Substitutions in a nanobody against a Halomonas nuclear transport factor 2 family protein

The target is a nuclear transport factor 2 family protein from Halomonas: MVRDQRALIDQYVNAYNAFDIEGMLAPLHDDVEFSSVRRGERNAHVRGQTQFRHLAEHAKRLFSSRQLRVLRYDLDQTPASVDVRFCGVLEFDMPDGPRQGETVEFEGRSEFTFQEGLIRRIIDIS

The starting binder is a nanobody, numbered sequentially along its chain: QVQLVESGGGLVQPGGRLRLSCAASGFNTIDAIEQWYRQSPGTERELVAAIWGEGNLTDYGDSVKGRFTISRDNAKTTVYLEMNSLKPEDTATYYCSAYWFFIFYWGRGTQVTVSS

A model of the two together, with the target as the first chain:
């Protein structure tokens, strides 16, 4: 079954914003890969739904509210990508960083690769 | 402010065991994902094990699953890696790390050498 790439990305982003872990996992391939790259360095790498779930549950606990907003879709290329703005209110103090109740805001880019009509790889670049 | 200090590395024979410790300070361990990575010369760092939550959520790299166990003593703010059935290919510098959303914190590393 082939799914629209935009629909899969939107499903993932909408679930993220709803704090819906199962909704985030639904558009993902069983062998999904996730990487986070910051300033050119890979800071996190997980493989498979089990590791992804654990990372997503961790990230969910850090914020009392969060919103990932898609600013632009670039779906005519490989990998597909979206430009995003993140805004979240911290549930806990960050070590050597913002404190509980403060807002974290940044812009970034997420790259998506697809296989078998599902999201196979996500690379968050910031 | 954040500090991670590894200990317990050393020279061990194949089939042997070691216990690595990571003393963590400067953050609440329940709020972070704490991990063990390893690196041999000429290779990229490889995830060995991860622990988070109140210590009831764990994961392992494929090459160590079933042989290594990660655990945490929150009262002492220490993370452990129990390494059993050690093989020469487990030889590496082992690093303790902590992950907070988009920031990694690293220890200095401790050497494990598996050789007869």
């Amino acid at each position: 079954m082939v799914r629209d790439q935009r629909a899969l990305i939107d499903q993932y982003v909408n679930a993220y914003n709803a704090f819906d872990i199962e909704g985030m996992l639904a558009p993902l391939h069983d062998d999904v890969e996730f990487s986070s790259v910051r300033r050119g360095e890979r800071n996190a790498h997980v493989r498979g739904q089990t590791q992804f779930r654990h990372l997503a549950e961790h990230a969910k606990r850090l914020f009392s509210s969060r919103q990932l907003r898609v600013l632009r879709y670039d779906l005519d290329q490989t990998p597909a990508s979206v430009d995003v703005r993140f805004c979240g209110v911290l549930e806990f103090d960050m070590p050597d960083g913002p404190r509980q109740g403060e807002t974290v805001e940044f812009e970034g880019r997420s790259e998506f690769t697809f296989q078998e009509g599902l999201i196979r790889r996500i690379i968050d670049i910031s | 402010q954040v500090q991670l200090v590894e200990s317990g590395g050393g020279l061990v024979q194949p089939g042997g065991r070691l216990r690595l410790s990571c003393a963590a300070s400067g953050f609440n361990t329940i709020d972070a994902i704490e991990q063990w990575y390893r690196q041999s010369p000429g290779t990229e760092r490889e995830l060995v094990a991860a622990i988070w939550g109140e210590g009831n959520l764990t994961d392992y790299g494929d090459s160590v699953k079933g042989r290594f166990t990660i655990s945490r003593d929150n009262a002492k703010t220490t993370v452990y890696l129990e390494m059993n059935s050690l093989k020469p290919e487990d030889t590496a510098t082992y690093y303790c790390s902590a992950y907070w959303f988009f920031i990694f914190y690293w220890g200095r590393g401790t050497q494990v050498t598996v050789s007869s």

All structures and binding effects described here come from computational prediction, and none has been measured.

1. What happens when the binder's CDR3 receives F101M? Prediction: the substitution destabilizes the complex. In the starting design, which is our baseline, F101 sits among the target's L62, F63, F86 and F106. With methionine, the model cannot place the binder reliably, so there are no new contacts to read. A flexible chain is plausibly a poor replacement for a flat ring in such aromatic surroundings. The baseline stays.

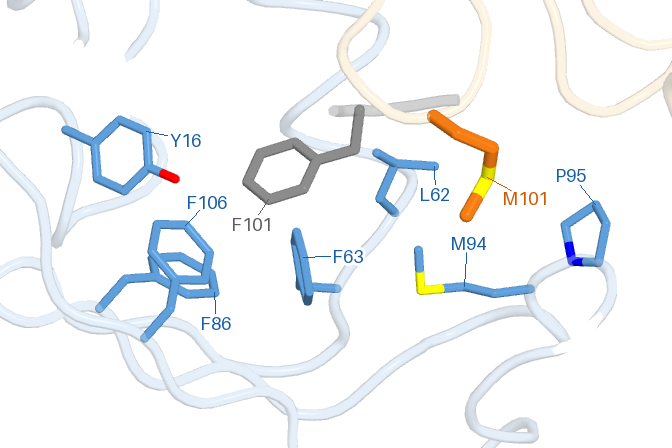
F101M near target Y16, L62, F63, F86, M94, P95 and F106, with the old side chain gray, the new one orange and the target's residues blue. The close-ups each come from a single predicted structure, whose polar contacts are dashed; the description keeps to bonds found in a majority of the models.

2. How does the double mutant L57A+F102I, in CDR2 and CDR3, compare? Prediction: it stabilizes the complex. Binder L57 only grazes target H54, and alanine makes no consistent contact. At binder position 102, phenylalanine lies against target R38 and M94, whereas isoleucine meets target F106. A compact, branched side chain may fit better there, but neither substitution is tested alone, so the credit is shared. Both enter the baseline.

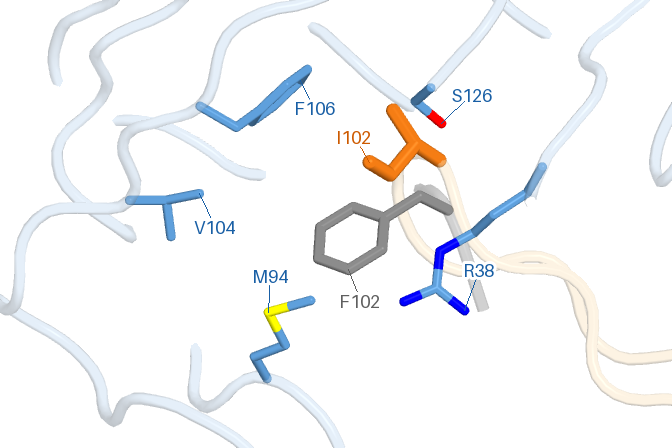
F102I with target R38, M94, V104, F106 and S126.

3. What does a negative charge in CDR3, I103D, do? Prediction: the stability of the complex is essentially unchanged. Binder I103 rests against target M94, while aspartate only brushes M94 and R38, without forming a salt bridge. Binder Y105 also loses its hydrogen bond to the backbone of target P95. The contacts do not explain why these losses cost so little. The baseline keeps isoleucine.

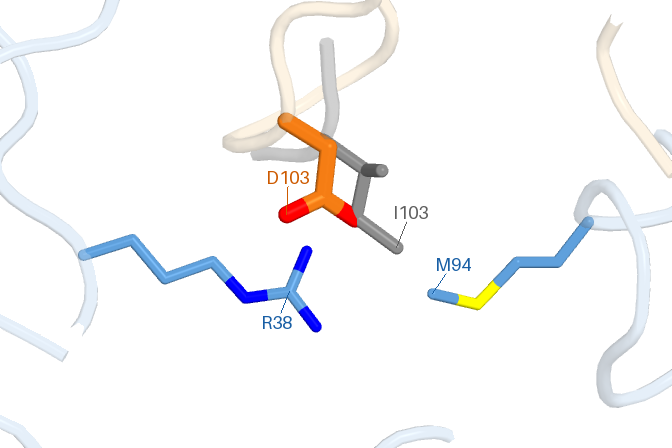
I103D beside target R38 and M94.

4. And if D31R reverses a charge in CDR1? Prediction: a more stable complex results. Binder D31 touches F92 in a target loop. Arginine keeps that contact and adds a hydrogen bond, involving backbone, with H58 on a target helix. Its long chain and flat, positive tip probably suit an aromatic neighbor better than a short carboxylate does. R31 joins the baseline.

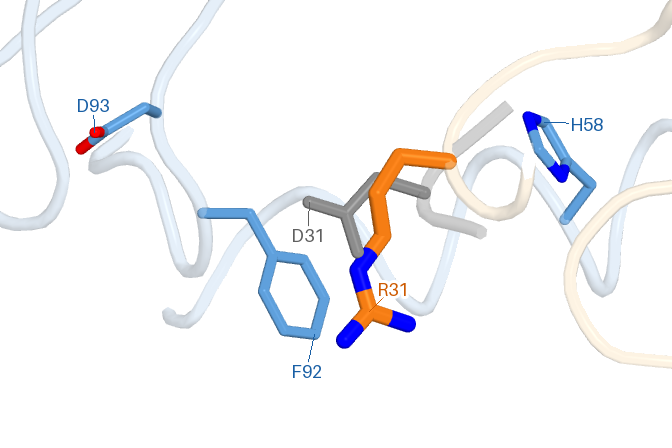
D31R with target H58, F92 and D93.

5. How does I103D fare with R31 in place? Prediction: this mutant destabilizes the complex. Aspartate gives up isoleucine's contact with target M94 and forms a salt bridge with target R38. Elsewhere, binder W100 leaves target L62 and L90 for F92, binder W52 gains target H58, and binder V2 loses a backbone hydrogen bond with target D96. The displacement of W100 from its hydrophobic partners may cost more than the ion pair returns. The baseline is unchanged.

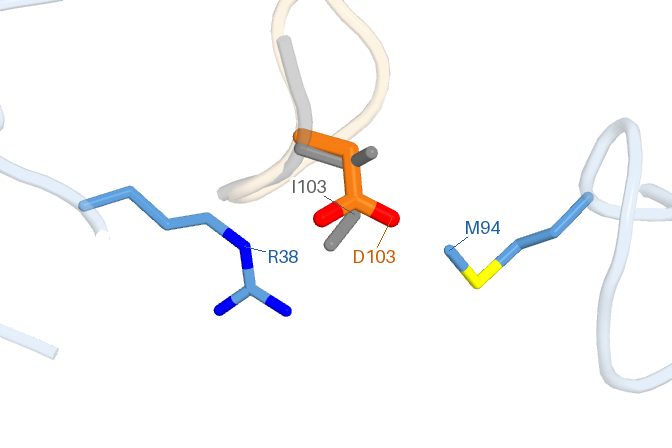
I103D shown with target R38 and M94.

6. What follows from F27L+I102E, in CDR1 and CDR3? Prediction: together they destabilize the complex. At binder position 27, leucine touches target P95 just as phenylalanine does. At 102, isoleucine's contact with target F106 gives way to a glutamate close to target D124, and binder Y105 loses both its packing and its hydrogen bond with target P95. Repulsion between the acids is a likely contributor, although the pair of substitutions cannot be separated. Neither is kept.

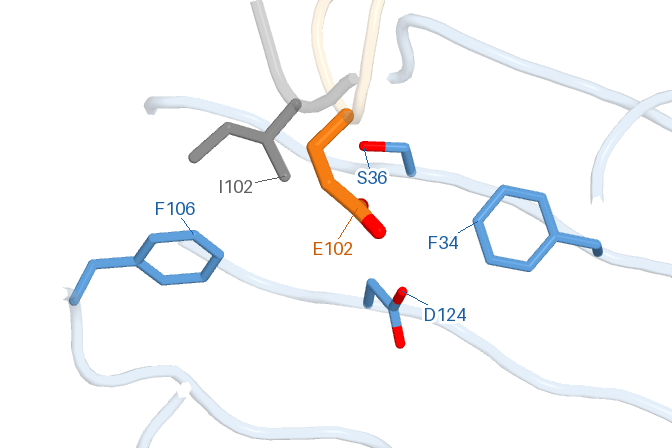
I102E with target F34, S36, F106 and D124.

7. Where does A32V+Y105L, again in CDR1 and CDR3, leave the complex? Prediction: it is strongly destabilized. In the baseline, binder A32 is at the margin of target H58, while binder Y105 lies against target P95 and hydrogen-bonds to its backbone. The mutant yields no trustworthy binding arrangement. Leucine lacks tyrosine's ring and hydroxyl, and valine might crowd its surroundings, so either or both could be responsible. The baseline stands.

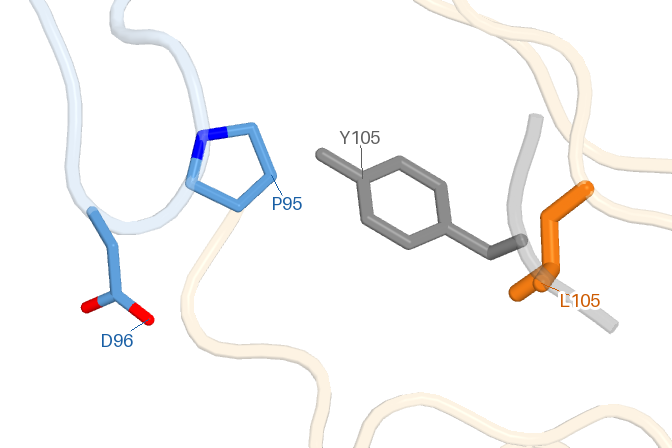
Y105L beside target P95 and D96.

8. What is the effect of exchanging one positive residue for another, R31K in CDR1? Prediction: the exchange destabilizes the complex. Lysine preserves the backbone hydrogen bond with target H58 but loses target F92. Binder V2 trades its hydrogen bond with target D96 for contact with P95, and binder W106 loses its hydrogen bond to target N43. Charge alone is evidently not enough, and arginine's flat guanidinium group may be what suits the F92 ring. R31 remains.

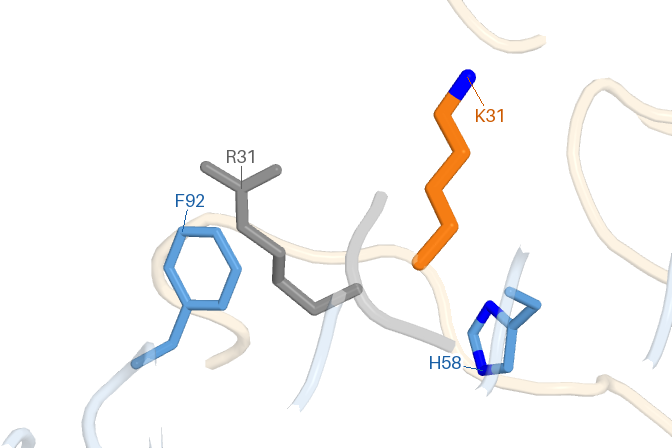
R31K with target H58 and F92.

9. What about exchanging one aromatic residue for another, W52Y in CDR2? Prediction: the complex is greatly stabilized. Both rings lie against H54 and L55 of the target helix. A salt bridge appears between binder framework R45 and target E41, while the hydrogen bonds from binder V2 to target D96 and binder W106 to target N43 disappear. The smaller ring may let the nanobody settle differently, though the local contacts do not explain so large a gain. Y52 is carried forward.

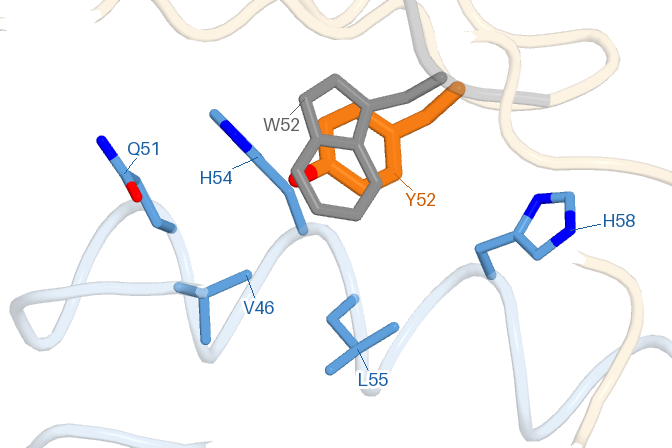
W52Y with target V46, Q51, H54, L55 and H58.

10. What does I103D do in a baseline that contains Y52? Prediction: here it stabilizes the complex. Isoleucine's contacts with target R38 and M94 are replaced by a salt bridge to R38, with no losses elsewhere. The same substitution has now been neutral, unfavorable and favorable in different backgrounds. Aspartate seems to pay when it can pair with the arginine and leave the rest of the interface intact. D103 enters the baseline.

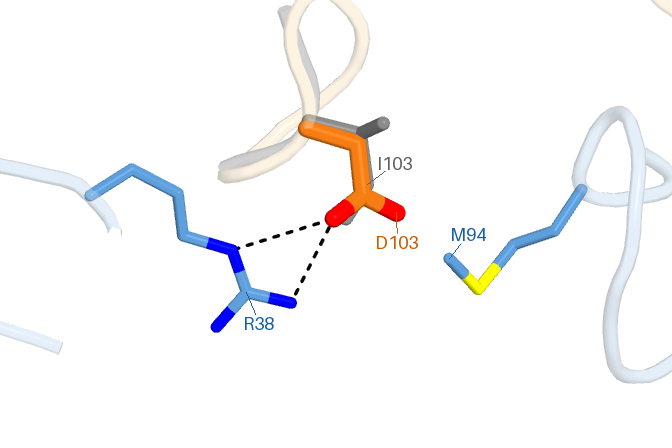
I103D next to target R38 and M94.

11. How does the complex respond to I102Y in CDR3? Prediction: it is sharply destabilized. Binder I102 touches target R38 and F106, and tyrosine retains only F106. Binder framework Y37 also loses its hydrogen bond to the backbone of target A44. A long, rigid ring may be hard to accommodate here without shifting the binder. Isoleucine stays.

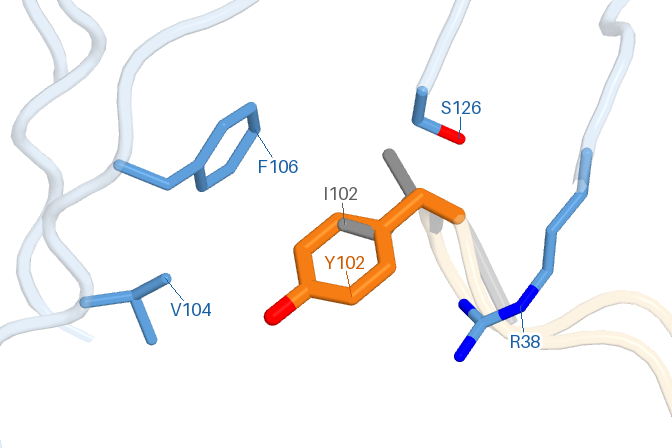
I102Y with target R38, V104, F106 and S126.

12. And to I102W at the same position? Prediction: this too destabilizes the complex by a wide margin. Tryptophan keeps target F106, reaches target M94 and V104, and makes a backbone hydrogen bond with R38 in place of isoleucine's packing. However, binder W100 loses target L62 and L90, and binder Y37 again loses target A44. A bulky residue can apparently collect contacts of its own while displacing its neighbors. The baseline keeps I102.

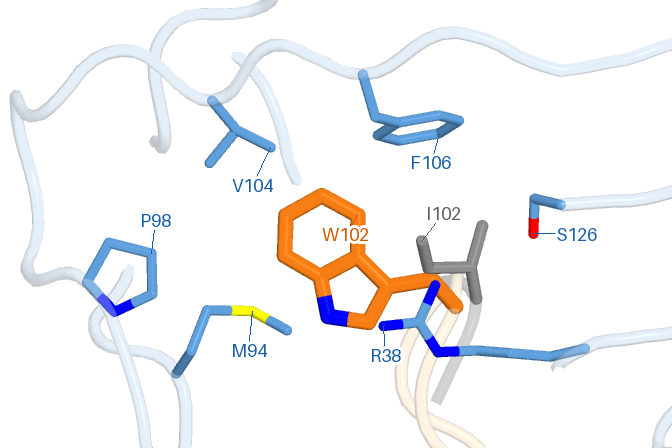
I102W with target R38, M94, P98, V104, F106 and S126.

13. What comes of D59Y in CDR2? Prediction: the mutant forms a less stable complex. Binder D59 touches target Q51 and H54 and hydrogen-bonds to H54, whereas tyrosine keeps only Q51. Binder Y52 loses target H58, and binder Y37 loses its bond to target A44. New hydrogen bonds, from binder Y52 to target Q51 and binder Q1 to target D96, apparently do not compensate. A short acceptor seems better matched to the histidine, and D59 is retained.

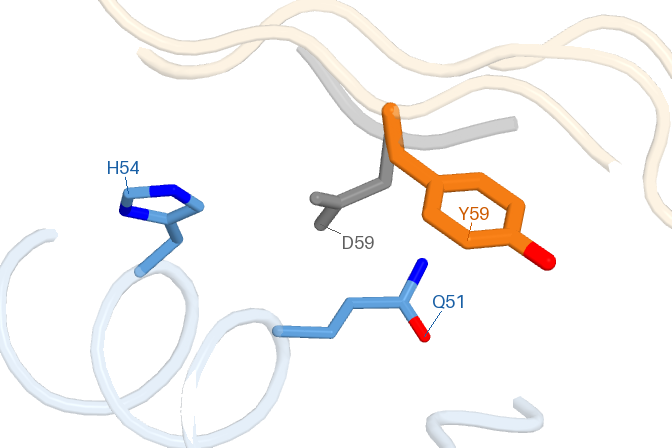
D59Y beside target Q51 and H54.

14. What if F104G removes a CDR3 side chain altogether? Prediction: the substitution stabilizes the complex. Binder F104 lies against N43 and A44 on a target strand, while glycine scarcely reaches N43. Binder Y99 now touches and hydrogen-bonds to target S36, and binder Y37 moves its hydrogen bond from the backbone of target A44 to that of H45. The extra room, or glycine's flexibility, may let these tyrosines seat better. G104 joins the baseline.

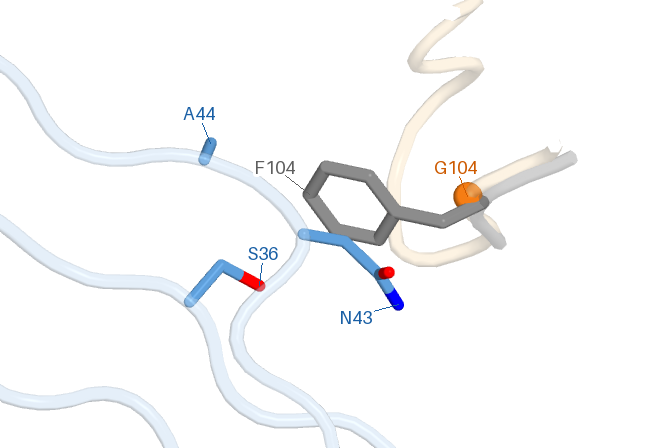
F104G with target S36, N43 and A44.

15. How does Y99I in CDR3 turn out? Prediction: it destabilizes the complex. Binder Y99 spans target S36, N43, A44 and L55 and hydrogen-bonds to S36. Isoleucine keeps only N43 and A44. Binder Y37 and Y60 also lose their hydrogen bonds with target H45 and Q51, and binder Y105 comes away from target P95. Tyrosine's reach and hydroxyl probably help hold the strands and helix against the binder together. Y99 stays.

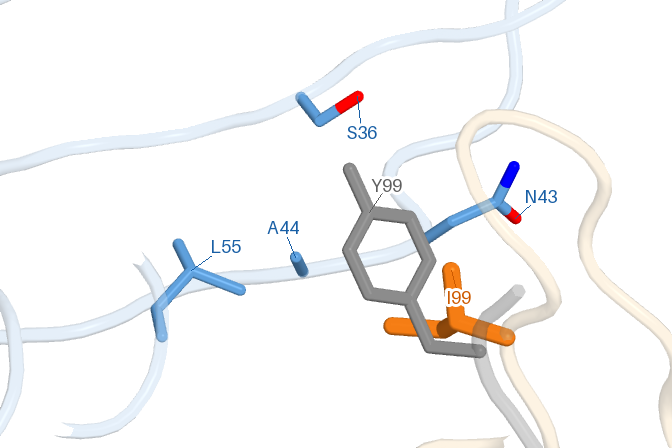
Y99I with target S36, N43, A44 and L55.

The best design carries D31R+W52Y+L57A+F102I+I103D+F104G. It is predicted to form a far more stable complex than the starting nanobody, with a confidently modelled interface.

Its sequence is: QVQLVESGGGLVQPGGRLRLSCAASGFNTIRAIEQWYRQSPGTERELVAAIYGEGNATDYGDSVKGRFTISRDNAKTTVYLEMNSLKPEDTATYYCSAYWFIDGYWGRGTQVTVSS

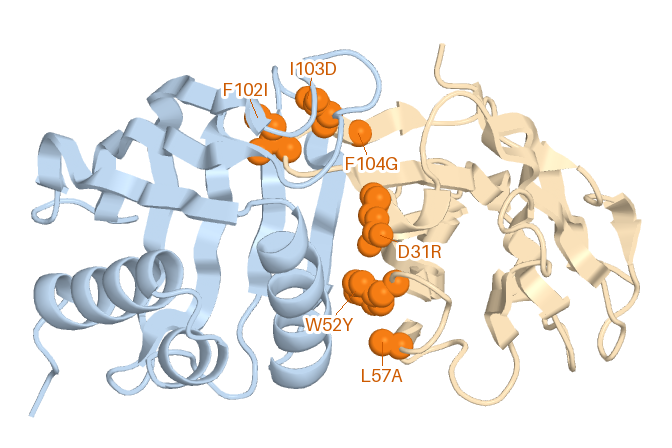
The whole final complex, with the target pale blue, the binder pale orange and the side chains that differ from the start as orange spheres.

What does this target want from a binder? The predictions favor a hydrophobic CDR3 core, with binder F101 among target F63, F86 and F106, binder W100 against target L62, L90, M94 and P95, and a compact I102 beside target R38 and F106. Around that core, they favor binder Y99 reaching target S36, glycine at 104, and aspartate at 103 provided it pairs with target R38 without disturbing W100. Along the target helix, the preferred binder residues are tyrosine at 52, aspartate at 59 for target H54, and arginine at 31 for target H58 and the F92 loop. Binder Y105 at target P95 and D96, and framework salt bridges from binder E44 and R45 to target R42 and E41, complete the modelled interface, though their separate contributions are untested.

The predictions argue against tyrosine or tryptophan at binder position 102, and probably against an acid there, near target D124. They also disfavor methionine at 101, isoleucine at 99, lysine at 31 and tyrosine at 59. A new contact is worth judging by what it displaces elsewhere.